Biochemist: The target is a plasmid stabilization protein from Agrococcus: MTLSDWSEHPAARAELLAAADRLPIDVASMLIDAAERAVEDVLAHPDAWPALSTAETNATIRRRTIRPFRMGVVYVVADQRVRVLAYAHERREPGYWASRIEDST

The starting binder is a nanobody, numbered sequentially along its chain: QVQLVETGGGLVQPGGSLKLSCAASGSTVIFYYEGWYRQAPGKQRELVATMSSRGLTSSEDSVKGRFTISRDNAKNTVYLQMNSLKPEDTAVYYCNARALNSGAQEYWGQGTQVTVSS

Structure prediction before any mutation:
Amino acid sequence: MTLSDWSEHPAARAELLAAADRLPIDVASMLIDAAERAVEDVLAHPDAWPALSTAETNATIRRRTIRPFRMGVVYVVADQRVRVLAYAHERREPGYWASRIEDST
Amino acid sequence: QVQLVETGGGLVQPGGSLKLSCAASGSTVIFYYEGWYRQAPGKQRELVATMSSRGLTSSEDSVKGRFTISRDNAKNTVYLQMNSLKPEDTAVYYCNARALNSGAQEYWGQGTQVTVSS
Repeated sequence: MTLSDWSEHPAARAELLAAADRLPIDVASMLIDAAERAVEDVLAHPDAWPALSTAETNATIRRRTIRPFRMGVVYVVADQRVRVLAYAHERREPGYWASRIEDST
Repeated sequence: QVQLVETGGGLVQPGGSLKLSCAASGSTVIFYYEGWYRQAPGKQRELVATMSSRGLTSSEDSVKGRFTISRDNAKNTVYLQMNSLKPEDTAVYYCNARALNSGAQEYWGQGTQVTVSS
């Protein structure tokens, strides 16, 4: 199934931009491009990417890597819509984005 | 310095169409995130539609199917095509863009008024 409807939690947007701010401009451009390609992969194949722990919720939370950066797109699918919860660096505490699941507005 | 300028607002009847433009002027910059927001009287500014540098688009449920965001890279201009306009679409529409200059920079336009009434 391919989806085209998606949204991005404000805190996720802030994380990506903060990560870009810490990089030289050429590398920051590559990070943004790589993150967008990862979102495209999620939209094209929403169920193809590894599931994360569901201990905090009944929803299936999945992660798609942002290569070659040590980050991933953390997302959930609800009502045929992809909701990006985080652009998470792999060294962040697992599940730190959990409160964003219920912040649908 | 970079300046965003919205044009194309105006008064239109319900069911009508408008096309808003947001042109970047000043320094040459490459935007990696562009969007349209609106603010009706007495309401908070709300997101309407966005476009990523790779052309991924997203829109609010209330405008989905009626509004389309697009971009002309040669003109450094972003558009919002608004069809099937309703009175509840009445608002000041703002363009927003983010660029990488010397760090991440966010720009806002001054806004253009869209009024939908008979």

Where is the site?

Structural biologist: It covers the target's helical residues between R13 and E40, plus strand residues D5, W6, E8 and R81. All structures and binding outcomes here are computed, and none comes from an assay.

Biochemist: What does S53→K do in the binder's CDR2?

Structural biologist: It is predicted to be strongly beneficial and becomes the working design. The starting nanobody cannot be placed reliably, whereas K53 lies against target I32, forms a salt bridge with D33 and hydrogen-bonds through its backbone to E36.

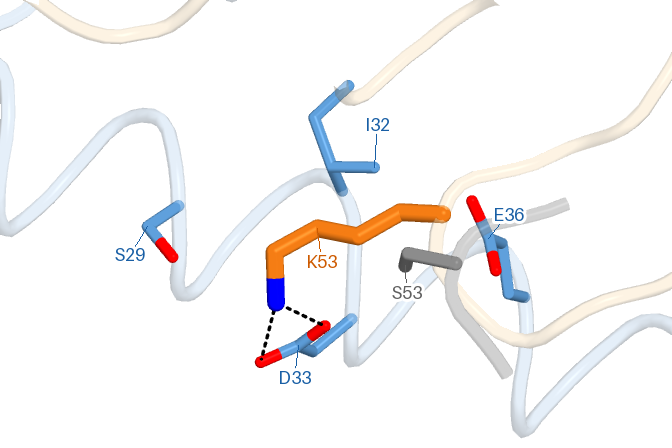
S53→K, with the old side chain gray, the new one orange, and target S29, I32, D33 and E36 blue. Each close-up shows one of several predicted models, with close polar atoms joined by dashes; the discussion ignores those that don't recur across predictions.

Biochemist: And T50→L, also in CDR2?

Structural biologist: That mutant is inferior by the score. Threonine only grazes target R13, while leucine rests against it. The added contact does not explain the decline.

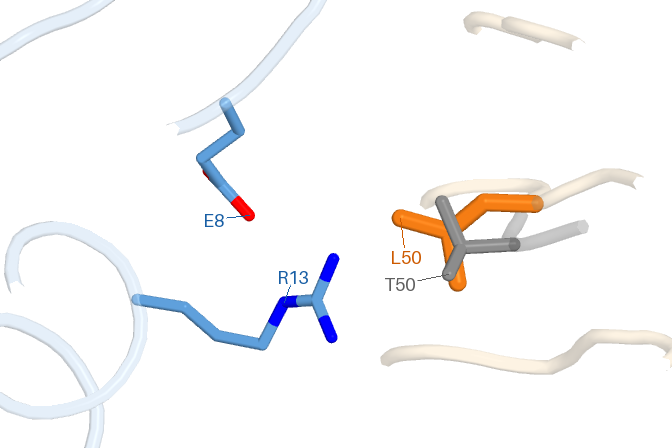
T50→L beside target E8 and R13.

Biochemist: What about S52→Y + L100→R, in CDR2 and CDR3?

Structural biologist: The pair is far superior by the score, and both are carried forward. S52 contacts only target E36; the larger tyrosine hydrogen-bonds to E8 and packs against E8, L16 and E36. Binder position 100 exchanges contact with target A28 and S29 for I25, adding hydrogen bonds to the backbone of A20 and L23. This mutant alone cannot apportion the credit.

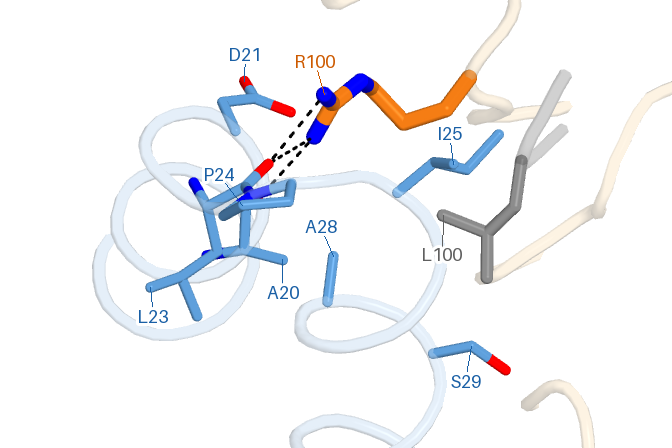
L100→R with target A20, L23, I25, A28 and S29.

Biochemist: How does K53→E + S58→T fare in CDR2?

Structural biologist: It is predicted to be strongly deleterious. T58 still touches target W6, but E53 loses the I32 packing and D33 salt bridge, and binder R100 loses its hydrogen bonds. Placing a carboxylate near target D33 is a plausible cause, though not an isolated one.

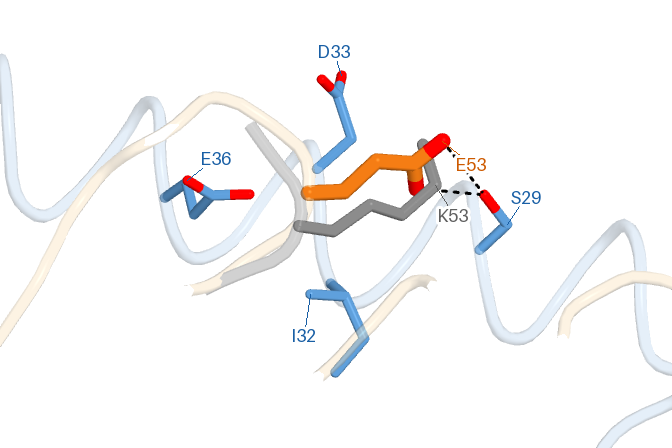
K53→E near target S29, I32, D33 and E36.

Biochemist: And Y33→I in CDR1?

Structural biologist: It is inferior to the working design by the score. Contact shifts from target R13 to L17. Other binder residues pick up R13, but binder Y32 and Y52 lose some helical contacts, suggesting that the ring helps seat its neighbours.

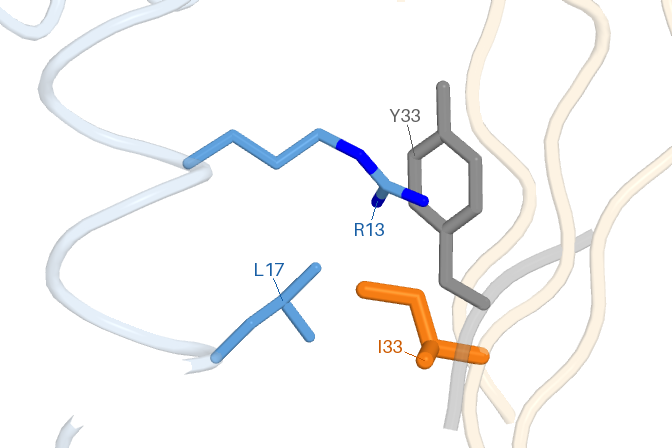
Y33→I with target R13 and L17.

Biochemist: What happens with R54→D + L56→F in CDR2?

Structural biologist: The pair is predicted to be highly deleterious, leaving no dependable binding mode. In the working design, R54 lies along target D33, E36 and R37, and L56 against W6, E36 and V39. Aspartate might be repelled by the acids, or phenylalanine might fit poorly.

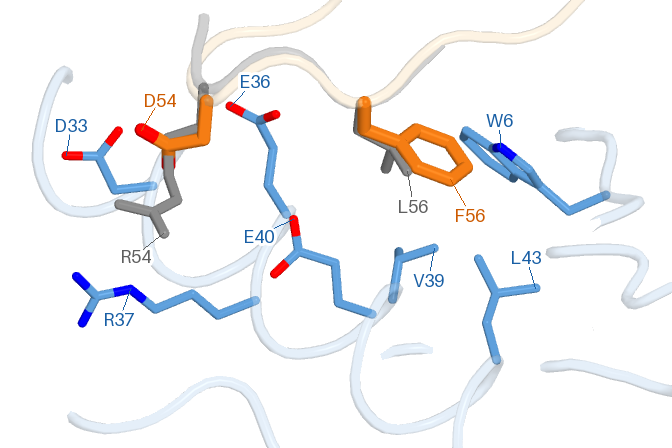
R54→D + L56→F, overlaid on the earlier pose, with target W6, D33, E36, R37 and V39.

Biochemist: And Y52→N in that loop?

Structural biologist: It is far inferior by the score, and the nanobody's placement becomes uncertain. Asparagine can hydrogen-bond, but is probably too small to span target E8, L16 and E36 as tyrosine does.

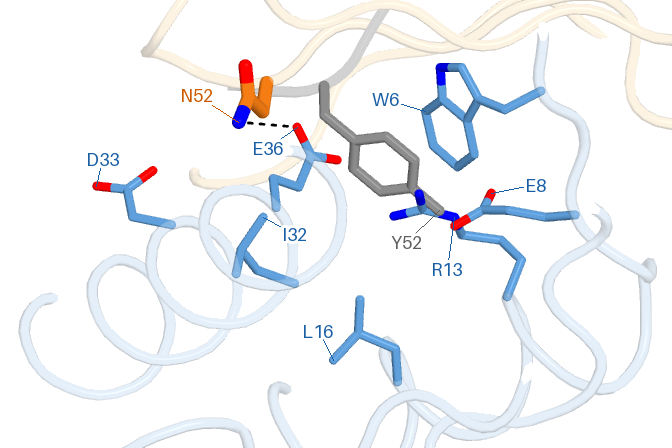
Y52→N among target E8, L16, I32 and E36.

Biochemist: What about K53→N + R54→N next door?

Structural biologist: This is predicted to be strongly deleterious, with no settled pose. It removes two long, positive side chains from around target D33 and E36, so both charge pairing and packing may suffer.

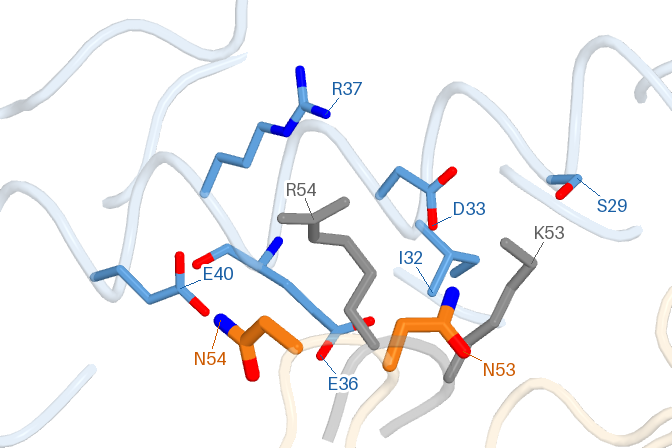
K53→N + R54→N, overlaid on the earlier pose, with target I32, D33, E36 and R37.

Biochemist: And K53→N + R100→F, across CDR2 and CDR3?

Structural biologist: The mutant is inferior by the score. N53 replaces the salt bridge to target D33 with a hydrogen bond and no longer packs against S29 or I32. F100 touches target I25 and S29, but its ring cannot donate arginine's hydrogen bonds. Either loss could matter.

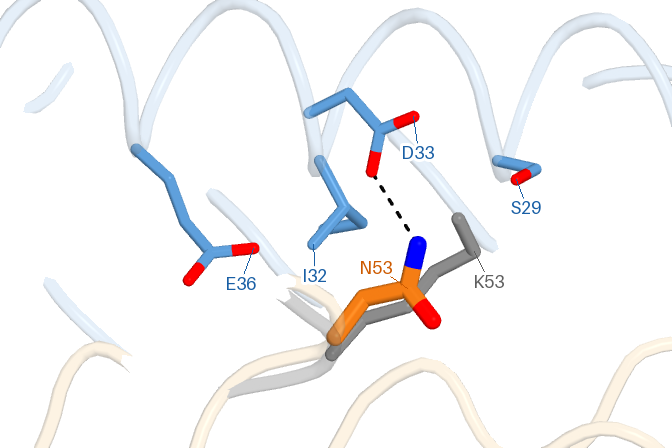
K53→N with target S29, I32, D33 and E36.

Biochemist: What does G55→N do in CDR2?

Structural biologist: It is predicted to be deleterious. Glycine's backbone hydrogen-bonds to target E36, which asparagine merely brushes. Glycine's conformational freedom may let the loop curl around that carboxylate.

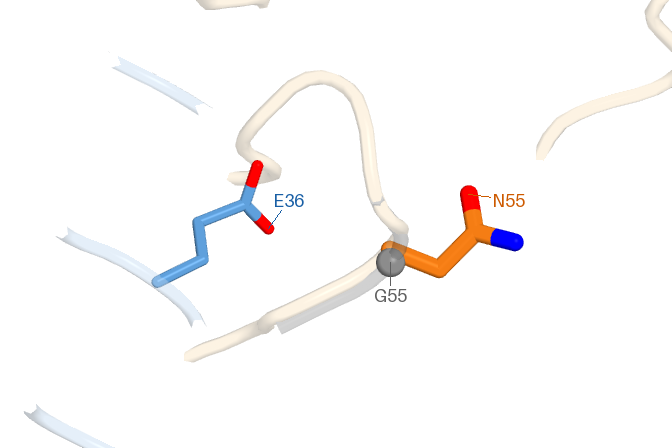
G55→N beside target E36.

Biochemist: And Y32→F in CDR1?

Structural biologist: That is predicted to be neutral, so the working design keeps tyrosine. Both rings lie against target A28 and I32, with phenylalanine trading A20 for S29. The hydroxyl appears dispensable here.

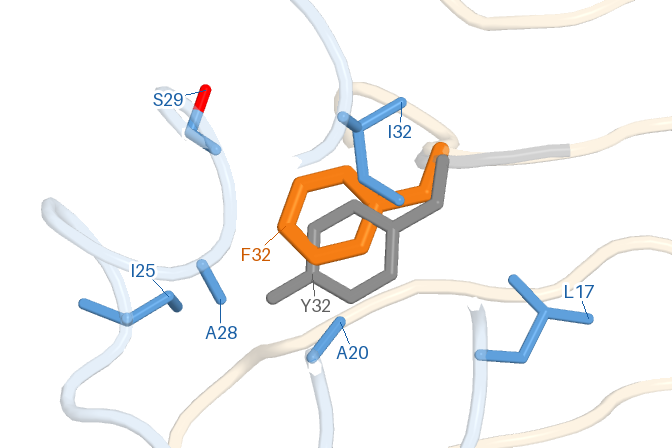
Y32→F with target A20, A28, S29 and I32.

Biochemist: How about K53→H + R100→K, in CDR2 and CDR3?

Structural biologist: The pair is superior by the score and enters the working design. H53 keeps contact with target I32, replacing the D33 salt bridge with packing and a hydrogen bond. K100 stays against target I25 and bonds to the backbone of D21 instead of A20 and L23. Binder Y52 also gains contact with target I32. Neither mutation can be credited separately.

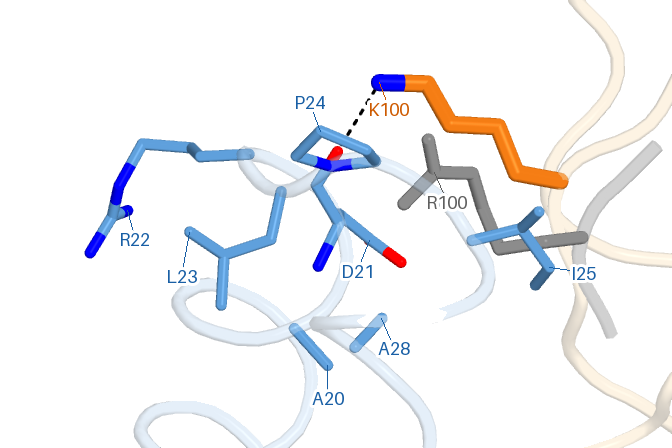
R100→K with target A20, D21, L23 and I25.

Biochemist: What does K100→L do in CDR3?

Structural biologist: Restoring leucine is predicted to be strongly deleterious. It touches target S29 but gives up I25 and the hydrogen bond to D21's backbone. A long, positive donor seems better suited to the backbone carbonyls there.

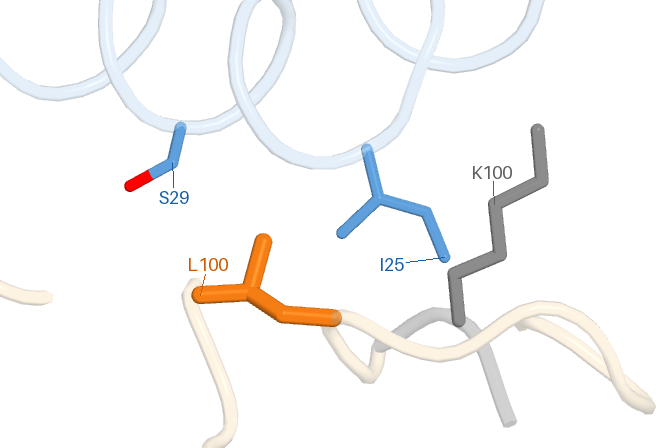
K100→L, with the old binder overlaid on the new pose, near target I25 and S29.

Biochemist: And R54→Y + G55→N in CDR2?

Structural biologist: By the score, it is far inferior. R54 packs along the helix and now has a salt bridge to target E40, whereas Y54 finds no lasting partner. N55 hydrogen-bonds to target E36, but the backbone bonds from binder positions 53 and 55 disappear, suggesting a disturbed loop.

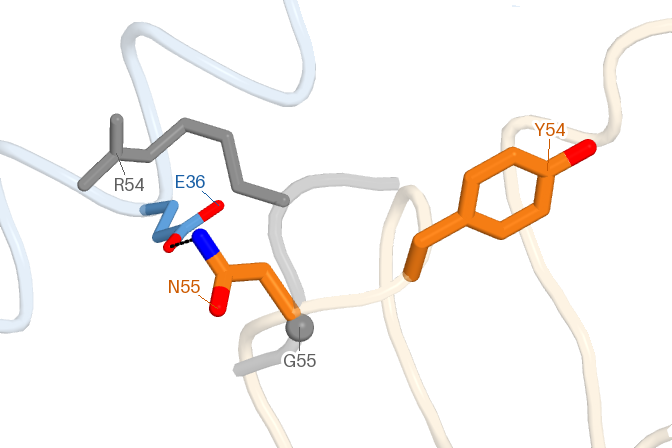
R54→Y + G55→N, with the old binder overlaid on the new pose, beside target E36.

Biochemist: What about Y33→Q + L56→F, in CDR1 and CDR2?

Structural biologist: It is predicted to be highly deleterious, and no reliable complex emerges. The mutations replace the ring lying on target R13 and L17 and enlarge the leucine beside W6 and V39. Both mutants containing F56 fare badly, but neither isolates it.

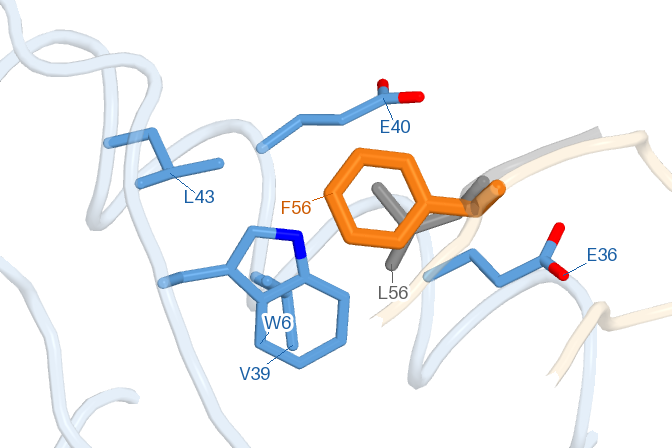
L56→F with target W6, E36, V39 and E40.

Biochemist: And H53→N alone in CDR2?

Structural biologist: This mutant is far inferior by the score. Asparagine preserves the hydrogen bonds to target D33 and E36 but loses packing against I32 and D33, while binder Y52 leaves target L16 and I32 for W6. Hydrogen bonding alone appears insufficient at this position.

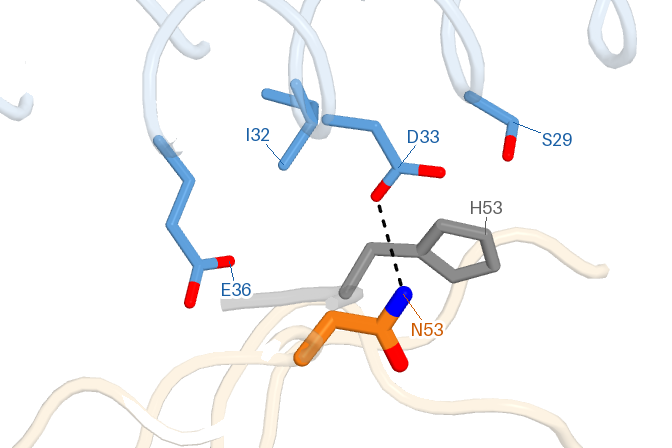
H53→N near target S29, I32, D33 and E36.

Biochemist: How does Y52→N fare in this version of CDR2?

Structural biologist: Again it is predicted to be strongly deleterious, with no trustworthy placement. Tyrosine now spans target E8, L16, I32 and E36, a surface a short amide probably cannot cover.

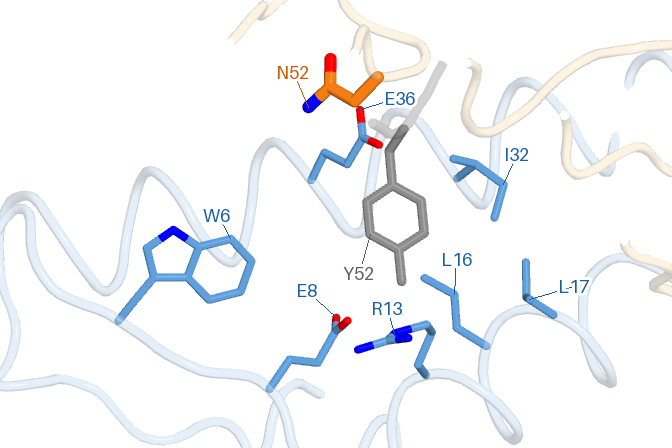
Y52→N with target E8, L16, L17, I32 and E36.

Biochemist: And Y52→S?

Structural biologist: Returning to serine is far inferior by the score. It hydrogen-bonds to target E36 but loses E8, L16 and I32. Binder G55 and L56 also lose their backbone bonds to E36, and new contacts elsewhere do not compensate. This supports a contribution from tyrosine itself.

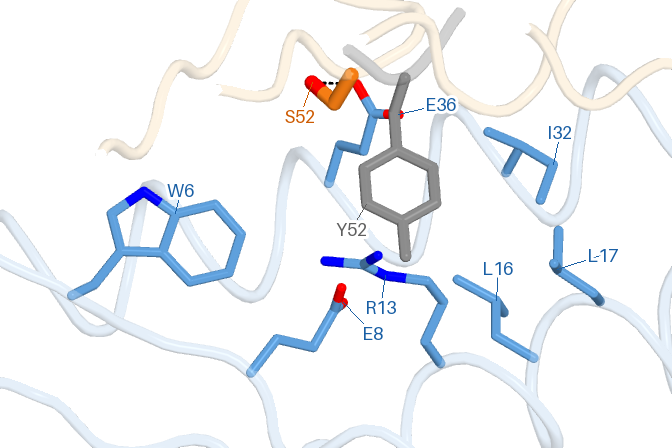
Y52→S among target E8, L16, I32 and E36.

Biochemist: Which design comes out best overall?

Structural biologist: The one carrying S52→Y + S53→H + L100→K, far superior to the start by the score, with a confidently modelled interface: QVQLVETGGGLVQPGGSLKLSCAASGSTVIFYYEGWYRQAPGKQRELVATMYHRGLTSSEDSVKGRFTISRDNAKNTVYLQMNSLKPEDTAVYYCNARAKNSGAQEYWGQGTQVTVSS

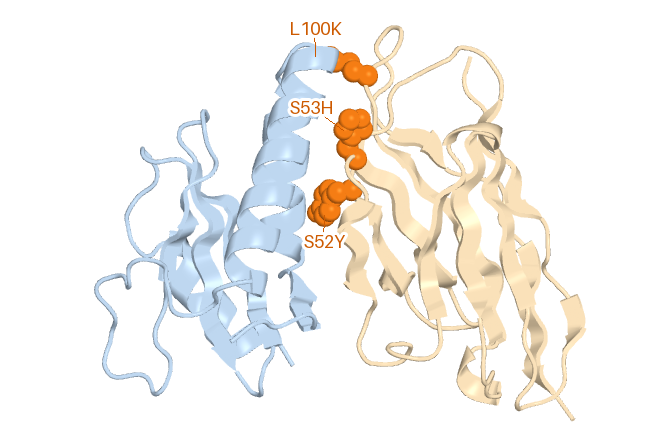
The whole final complex, target pale blue and binder pale orange, with the side chains from S52→Y + S53→H + L100→K as orange spheres.

Biochemist: So what does this target want from a binder?

Structural biologist: The predictions favor an interface centred on CDR2, with the backbone of binder residues 53 to 56 hydrogen-bonding to target E36. They favor tyrosine at 52, glycine at 55, and histidine or lysine at 53 to reach target I32 while engaging D33. Binder R54 and L56 look worth keeping, though they are changed only in pairs.

In CDR1, they favor an aromatic ring at 32 and tyrosine at 33. In CDR3, they favor lysine or arginine at 100 to reach the target backbone. Modelled salt bridges from binder D61, K64 and R98 to target R81, D5 and D21, respectively, add to the interface but remain untested.

They disfavor small residues at binder position 52, asparagine at 53 or 55, isoleucine at 33, leucine at 50 or 100, and probably acids at 53 or 54, facing the target's own carboxylates.